Client: The surface in question is a mostly helical face, with an adjoining loop, on a bacteriocin immunity protein from Candidatus Pacearchaeota archaeon. A 91-residue minibinder covers it.

Target sequence: MAKNDYEKKTAKEMLNLVEQYIKSQDKKPFAEKLNKLSNDVYYKNQSRVSQKMIDLSLAIHSFTQACLSGGRFQDLEEFVPDLKEIIGG

Starting binder: SRFDEMREILKEVGKVESPEEVEEGVELLRKAAEVASEVAEGRSRDAVFHGLVFMEALKAGIKQLRAGEKDDAVKNASDLLNNFEKAVRAD

Computed backbone of the complex, before any changes:
Amino acid sequence: MAKNDYEKKTAKEMLNLVEQYIKSQDKKPFAEKLNKLSNDVYYKNQSRVSQKMIDLSLAIHSFTQACLSGGRFQDLEEFVPDLKEIIGG
Amino acid sequence: SRFDEMREILKEVGKVESPEEVEEGVELLRKAAEVASEVAEGRSRDAVFHGLVFMEALKAGIKQLRAGEKDDAVKNASDLLNNFEKAVRAD
């Protein structure tokens, strides 16, 4: 319970942001929050999460960074299953 | 430079026009990932991070190219390659 507290909490926050991103017309603020949160996992919190979460954070950061750089806010639905697995598992 | 090499690869991916050429483009994206891995090897934490982020864009680009989303694949990878190069040069 306590040893997965940060990982599950953070995955829940990412999932909430992904869901808000998908249904919002203005996607930029959610992409920015996801971009920052994924960066914090990699730089500040690697020891508190599984390798799966590190890999997922890199992918989310890459995708949101590309969206923000290009101003094109592509679909994030592909990340939902992996986030749910971390939360449930 | 190795960054010029990767940019030339992305330019060639941008020339994919037909479904028959898609798998050629996929192999080019794999080649760019190999070059990126070699460039990032042994670099600072920030340079490695930006290299990994760029390689994730190449991986996503393979899926995008197969889905007919060539312009997204090339644009995304090109933007992140610029970040990767900046991080390596600051190293």

Consultant: The binder's third and fourth helices lie across that face, from the target's Tyr42 and Tyr43, past Leu58 and Ser62, to the loop bearing Arg72 and Gln74. Every structure and every effect on binding here comes from computation, not experiment. Each mutant is built on the running best and compared with it.

Client: What does Gln64Tyr do? The binder's Gln64, in helix 3, hydrogen-bonds to the target's Gln74.

Consultant: It is predicted to be neutral, so the starting design stays. Tyrosine makes the same bond, probably just standing in for glutamine. The binder's Arg45 also gains a hydrogen bond to the target's Tyr42 backbone, to no evident benefit.

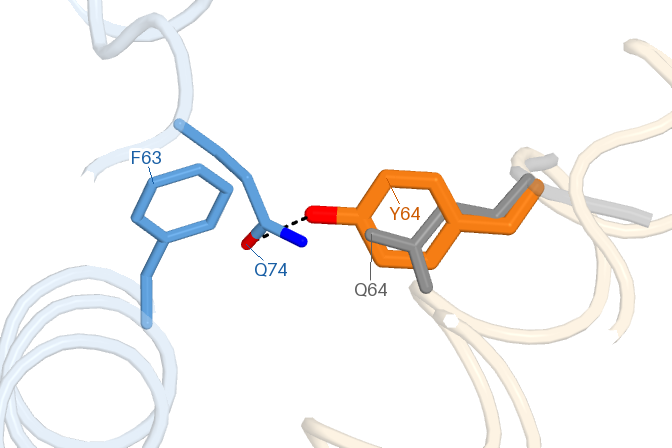
Gln64Tyr beside the target's Phe63 and Gln74, with the old side chain gray, the new one orange and target residues blue. Here and below, any dashes link polar atoms that lie close in one sampled model; a bond that most other predictions lack is treated as absent in the text.

Client: And Asn83Met? The asparagine, in helix 4, only grazes the target's Gln65.

Consultant: This is predicted to be beneficial and becomes the running best. Methionine packs against Gln65. Its longer, flexible, nonpolar side chain probably covers surface that asparagine hardly reaches.

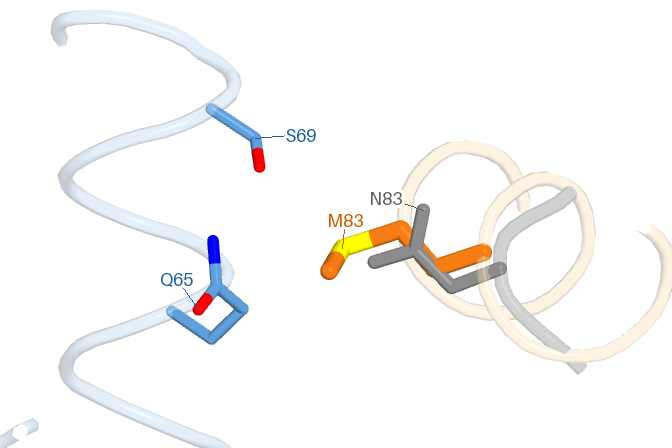
Asn83Met with the target's Gln65 and Ser69.

Client: What about Val48Thr, where the helix 3 valine just brushes the target's Tyr42?

Consultant: The prediction is strongly deleterious, and it is dropped. Threonine makes no lasting contact, and the binder's Leu52 loses its packing on Tyr42. Since threonine is shaped much like valine, the likely cause is a hydroxyl disturbing a nonpolar patch.

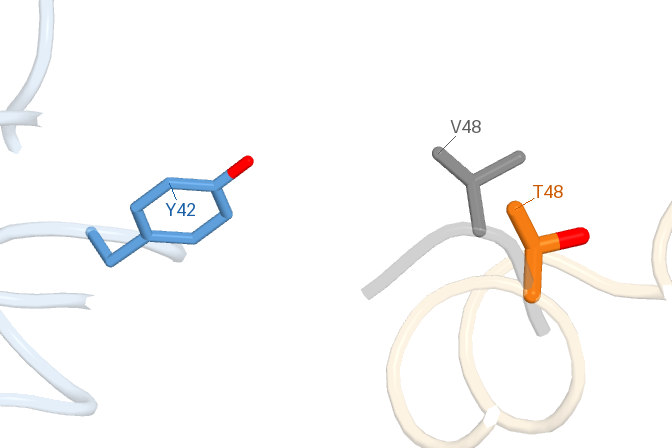
Val48Thr next to the target's Tyr42.

Client: Suppose Gln64Tyr returns with Met83 present. Gln64 still bonds to the target's Gln74.

Consultant: Again it is predicted to be neutral and is not kept. Tyrosine preserves the bond, and the binder's Asp72 forms another to Gln74, which apparently adds little.

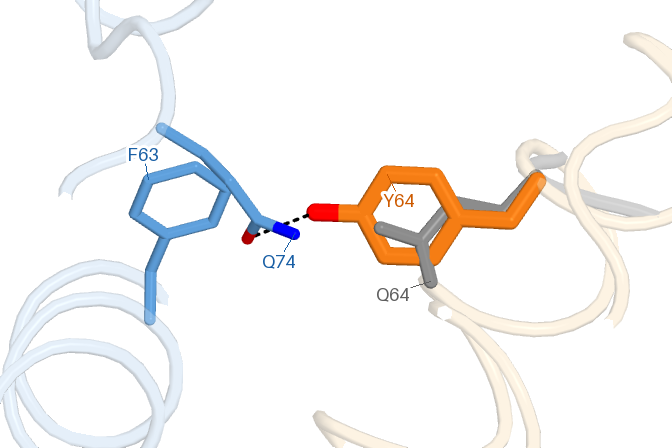
Gln64Tyr with the target's Phe63 and Gln74.

Client: How about Asp46Trp + Val53His + Glu56Asn + Ala60Phe, all in helix 3? On the target, Asp46 hydrogen-bonds to Tyr43, Val53 packs on His61 and Ser62 with a backbone bond to the latter, and Glu56 rests on Leu58 and Ala59. Ala60 has no stable partner.

Consultant: The set is predicted to be severely deleterious and is discarded. No reliable bound arrangement emerges, so the new contacts are unknown. Bulky rings replacing small side chains may crowd the interface, but no single substitution can be blamed.

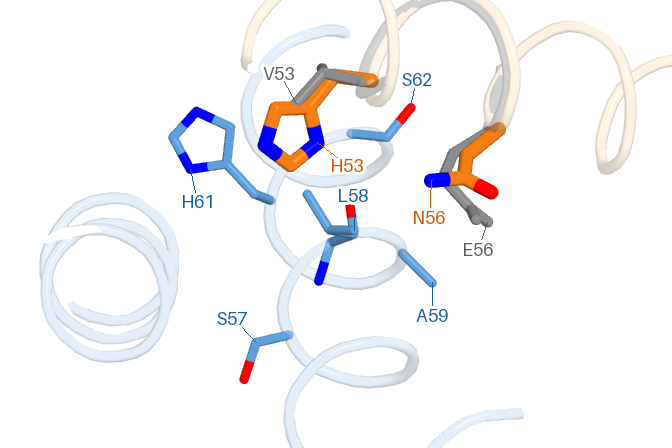
Val53His + Glu56Asn overlaid on the earlier pose, near the target's Leu58, Ala59, His61 and Ser62.

Client: What of Asp79Ile? This helix 4 aspartate lies against the target's Ser69.

Consultant: It is predicted to be strongly deleterious here and is set aside. The binder's placement becomes uncertain, and the contacts don't explain why.

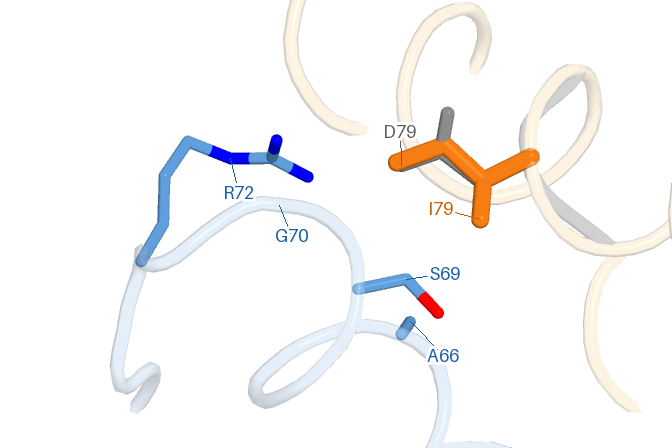
Asp79Ile overlaid on the earlier pose, with the target's Ala66, Ser69, Gly70 and Arg72.

Client: And Asp71Glu, at a helix 4 position with no consistent target contact?

Consultant: A neutral effect is predicted, leaving the running best unchanged. Glutamate finds no partner either, and keeping the same charge away from the interface presumably alters little.

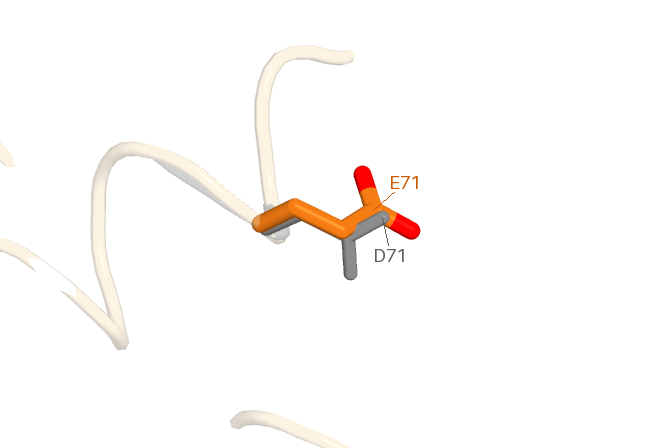
Asp71Glu, with no target residue near enough to draw.

Client: Take Leu80Arg. The leucine, in helix 4, packs on the target's Ser62 and Gln65.

Consultant: That is predicted to be highly deleterious, so leucine stays. The complex has no dependable pose. Arginine is long and charged, and probably cannot be accommodated where leucine sits against the target helix.

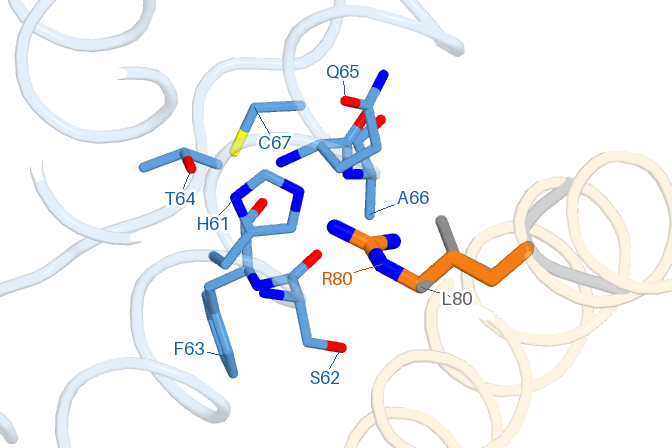
Leu80Arg overlaid on the earlier pose, along the target's His61 to Cys67.

Client: What about Phe49Tyr + Lys63Arg + Asp72Arg + Asp79Glu? Phe49 packs among the target's Tyr42, Tyr43, Leu58 and His61. Lys63 forms a salt bridge with the target's Glu78, Asp72 forms one with the target's Arg72, and Asp79 touches its Ser69.

Consultant: Together they are predicted to be very deleterious and are rejected. No convincing complex forms in the model. Placing arginine opposite the target's Arg72 could turn attraction into repulsion, though that substitution is not isolated.

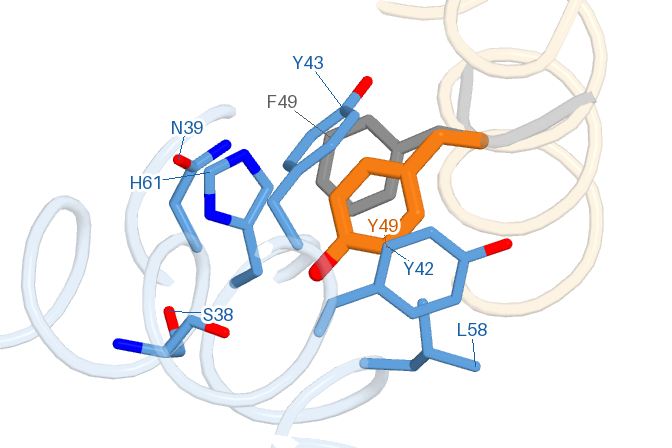
Phe49Tyr overlaid on the earlier pose, among the target's Tyr42, Tyr43, Leu58 and His61.

Client: And Arg45Leu + Ala60Gln + Lys63Arg + Met83Phe? Arg45, in helix 3, packs on the target's Tyr43 and bonds to its backbone. Ala60 lacks a steady contact, Lys63 pairs with the target's Glu78, and Met83 covers its Gln65.

Consultant: This mutant is predicted to be strongly deleterious and goes no further. Its docking is unresolved. Leucine cannot make arginine's side-chain hydrogen bond, and phenylalanine is stiffer than methionine, but either explanation is conjecture.

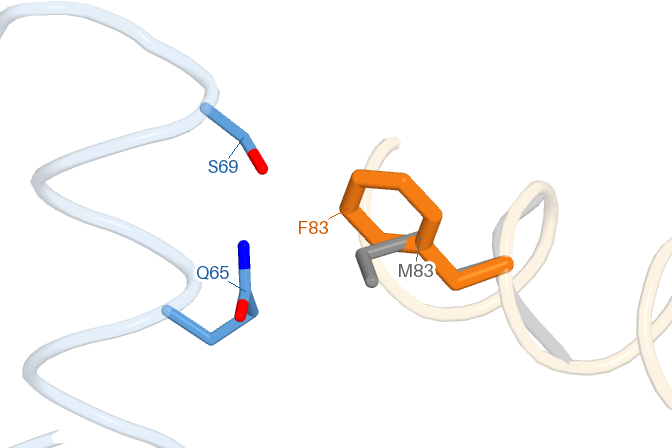
Met83Phe overlaid on the earlier pose, beside the target's Gln65 and Ser69.

Client: How does Gly51Ala + Glu56Gln + Gln64Tyr + Asp79Ile fare? Gly51, in helix 3, has no regular target contact. Glu56 packs on the target's Leu58 and Ala59, Gln64 bonds to its Gln74, and Asp79 meets its Ser69.

Consultant: The combination is predicted to be beneficial, and all four substitutions enter the running best. Gln56 and Ile79 keep their predecessors' contacts, Tyr64 both bonds to and packs on Gln74, and Ala51 stays clear of the target. The binder's Asp72 now packs on the target's Arg72, and its Lys75 bonds to the target's Gly70 backbone, while its Asn76 loses a bond to Gln74.

Alanine may steady the helix, and glutamine removes a negative charge near the target's Asp55, but neither can be credited separately. Asp79Ile alone is predicted to be strongly deleterious, so its effect appears to depend on context.

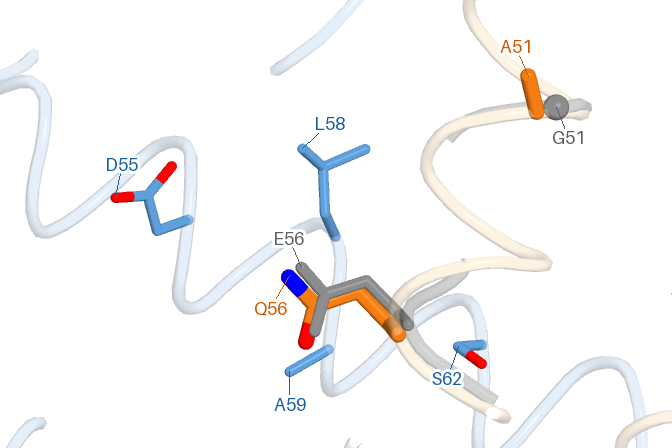
Glu56Gln + Gly51Ala with the target's Asp55, Leu58, Ala59 and Ser62.

Client: Consider Leu52Ile + Lys63Leu + Tyr64Phe + Leu80His. On the target, Leu52 of helix 3 packs on Tyr42 and Leu58, Lys63 pairs with Glu78, Tyr64 bonds to and packs on Gln74, and Leu80 contacts Ser62 and Gln65.

Consultant: A heavily deleterious effect is predicted, and none is kept. The binder cannot be placed with confidence. The substitutions remove a charge and a hydroxyl suited to polar partners and reshape two packing residues, any of which might matter.

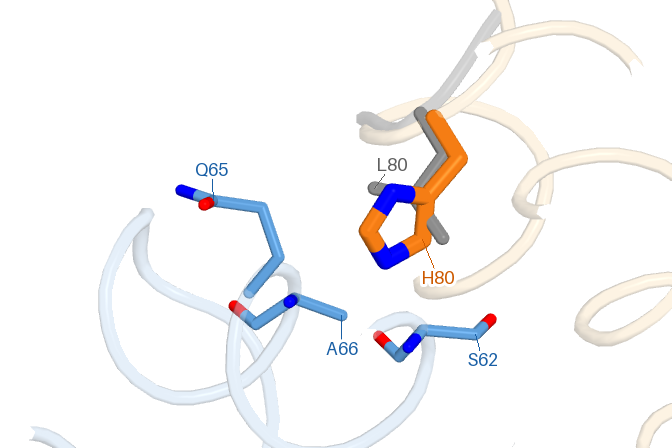
Leu80His overlaid on the earlier pose, near the target's Ser62, Gln65 and Ala66.

Client: What about Leu80Phe alone, at that same contact with the target's Ser62 and Gln65?

Consultant: It is predicted to be sharply deleterious, so Leu80 remains. Again there is no trustworthy pose. Phenylalanine is nonpolar, so avoiding charge is not enough. Taken with arginine, it suggests a space that fits leucine but little that is larger.

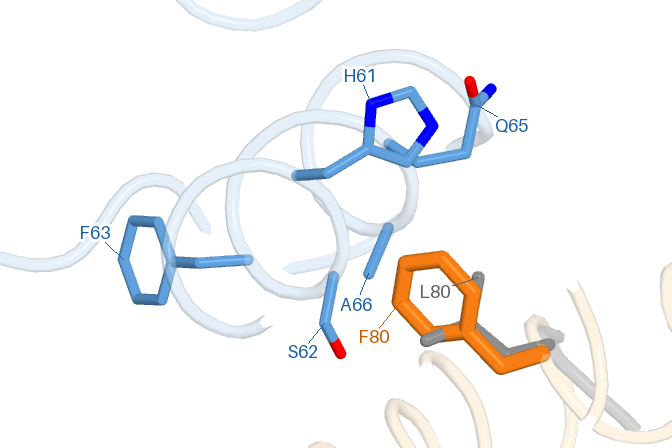
Leu80Phe overlaid on the earlier pose, with the target's His61, Ser62, Phe63, Gln65 and Ala66.

Client: And Asp46Thr + Phe49Leu + Ala57Gln + Lys75Ala? Asp46 bonds to the target's Tyr43, and Phe49 sits among its Tyr42, Tyr43, Leu58 and His61. Ala57, in helix 3, makes a backbone bond to the target's Ser62, and Lys75, in helix 4, bonds to the backbone of its Gly70.

Consultant: Overall this is predicted to be neutral, and the running best stands. The binder shifts. Thr46 bonds to the target's Tyr42, Leu49 packs on its Asp55 and Leu58, Gln57 packs on its Phe63 and bonds to its Gln74, and Ala75 touches its Arg72.

The binder's Arg45 leaves the target's Tyr43 to pack on Gln51 and form a salt bridge with Asp55. The binder's His50 gains the target's Leu58, while Leu52 loses Tyr42. Gains and losses seem to cancel.

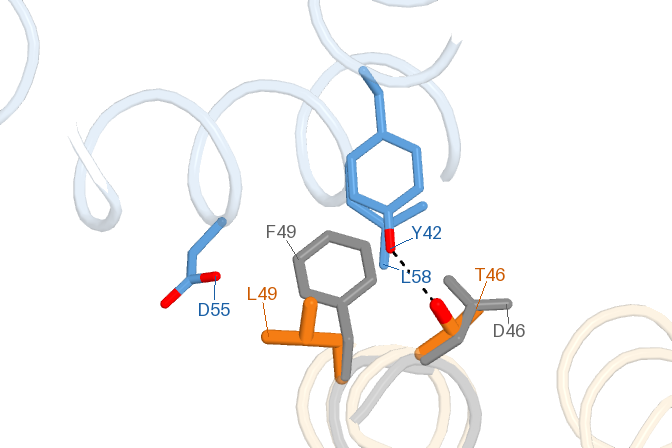
Phe49Leu + Asp46Thr, with the old binder overlaid on the new pose, near the target's Tyr42, Asp55 and Leu58.

Client: What does Glu69Lys do? This binder loop residue only skims the target's Arg72.

Consultant: The charge reversal is predicted to be neutral and is not adopted. Lysine holds no steady contact, so the position is probably too peripheral for its charge to matter much.

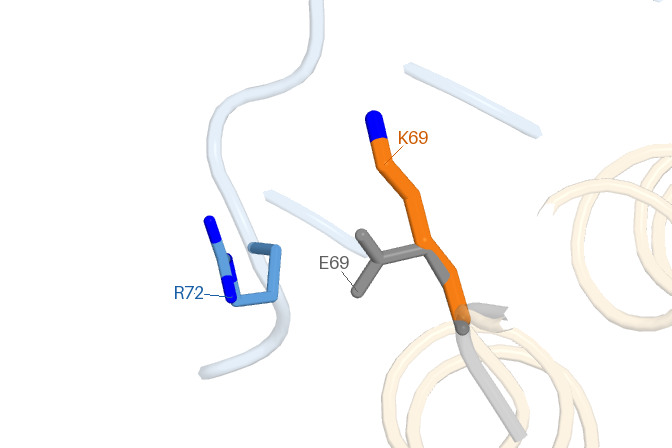
Glu69Lys near the target's Arg72.

Client: How about Arg45Trp + Val48Leu + Leu52Trp + Met83Ser? On the target, Arg45 bonds to the backbones of Tyr42 and Tyr43 and packs on Tyr43. Val48 grazes Tyr42, Leu52 packs on Tyr42 and Leu58, and Met83 lies on Gln65.

Consultant: These are predicted to be strongly deleterious as a group and are left out. No credible binding mode appears. Extra bulk may crowd the tyrosines, and serine probably falls short of Gln65, but the effects can't be separated.

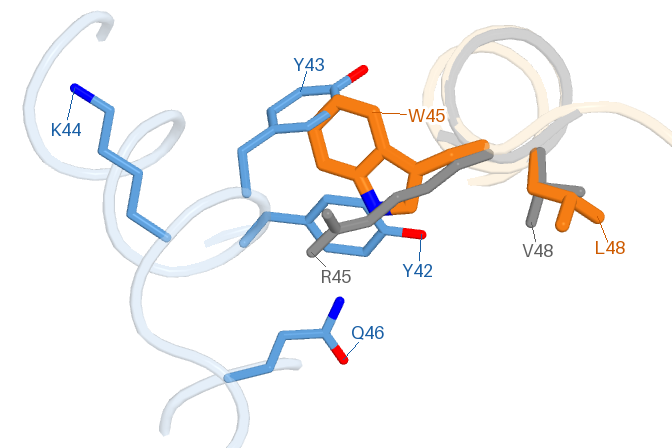
Arg45Trp + Val48Leu overlaid on the earlier pose, beside the target's Tyr42, Tyr43, Lys44 and Gln46.

Client: And Val53His + Gln56His + Asn76Leu + Leu80Tyr? On the target, Val53 contacts His61 and Ser62, Gln56 packs on Leu58 and Ala59, Asn76 of helix 4 rests on Ala66, and Leu80 meets Ser62 and Gln65.

Consultant: The predicted effect is severely deleterious, and the mutant is dropped. Its position on the target is uncertain. Tyrosine at 80 fits the pattern of poorly tolerated large side chains there, though the other substitutions may contribute.

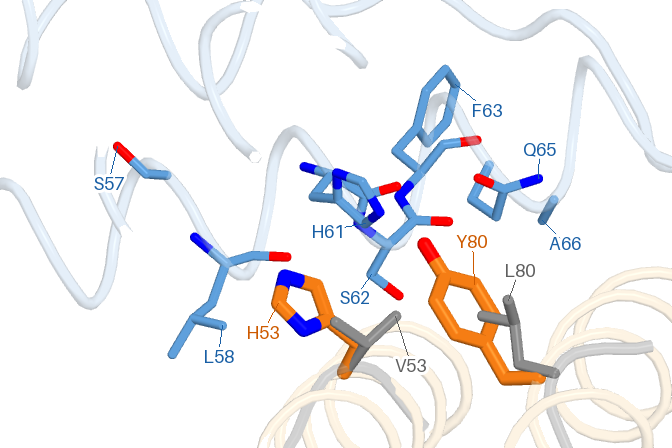
Leu80Tyr + Val53His overlaid on the earlier pose, around the target's Leu58, His61, Ser62, Gln65 and Ala66.

Client: Which design is best overall?

Consultant: The one carrying Gly51Ala + Glu56Gln + Gln64Tyr + Asp79Ile + Asn83Met. It is predicted to bind better than the start, with a confidently modelled interface.

Final sequence: SRFDEMREILKEVGKVESPEEVEEGVELLRKAAEVASEVAEGRSRDAVFHALVFMQALKAGIKYLRAGEKDDAVKNASILLNMFEKAVRAD

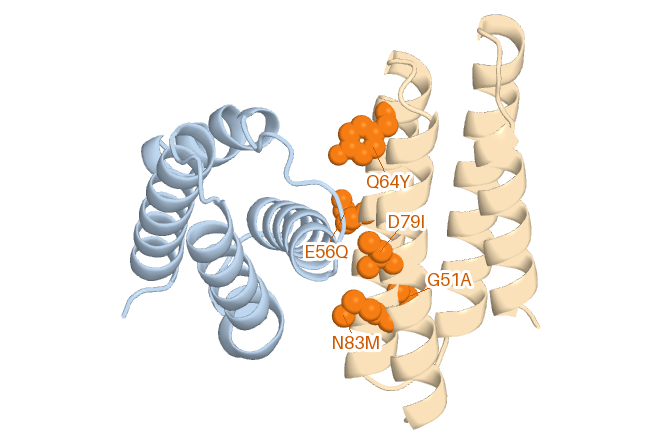
The final complex, with the target pale blue, the binder pale orange and side chains that differ from the start as orange spheres.

Client: So what does this target want from a binder?

Consultant: The predictions favor a close-fitting nonpolar middle with polar edges. The binder's Phe49, Leu52 and Val53 cover the target's Tyr42, Tyr43, Leu58, His61 and Ser62, with nonpolar Val48 alongside, although leucine at 49 is tolerated in a shifted, multiply substituted design. The clearest single-substitution preferences are valine over threonine at 48, leucine at 80 against the target's Ser62 and Gln65, and methionine over asparagine at 83 to reach Gln65.

At the edges, the binder's Arg45 and Asp46 supply hydrogen bonds around the target's tyrosines, and its Lys63 and Asp72 complement the target's Glu78 and Arg72, though none is varied alone. Glutamine or tyrosine at binder position 64 can bond to the target's Gln74. Ala51, Gln56, Tyr64 and Ile79 are favored as a set.

The predictions argue against a polar side chain at binder position 48, arginine or an aromatic ring at 80, isoleucine at 79 without its companions, and loading several bulky residues into the interface at once.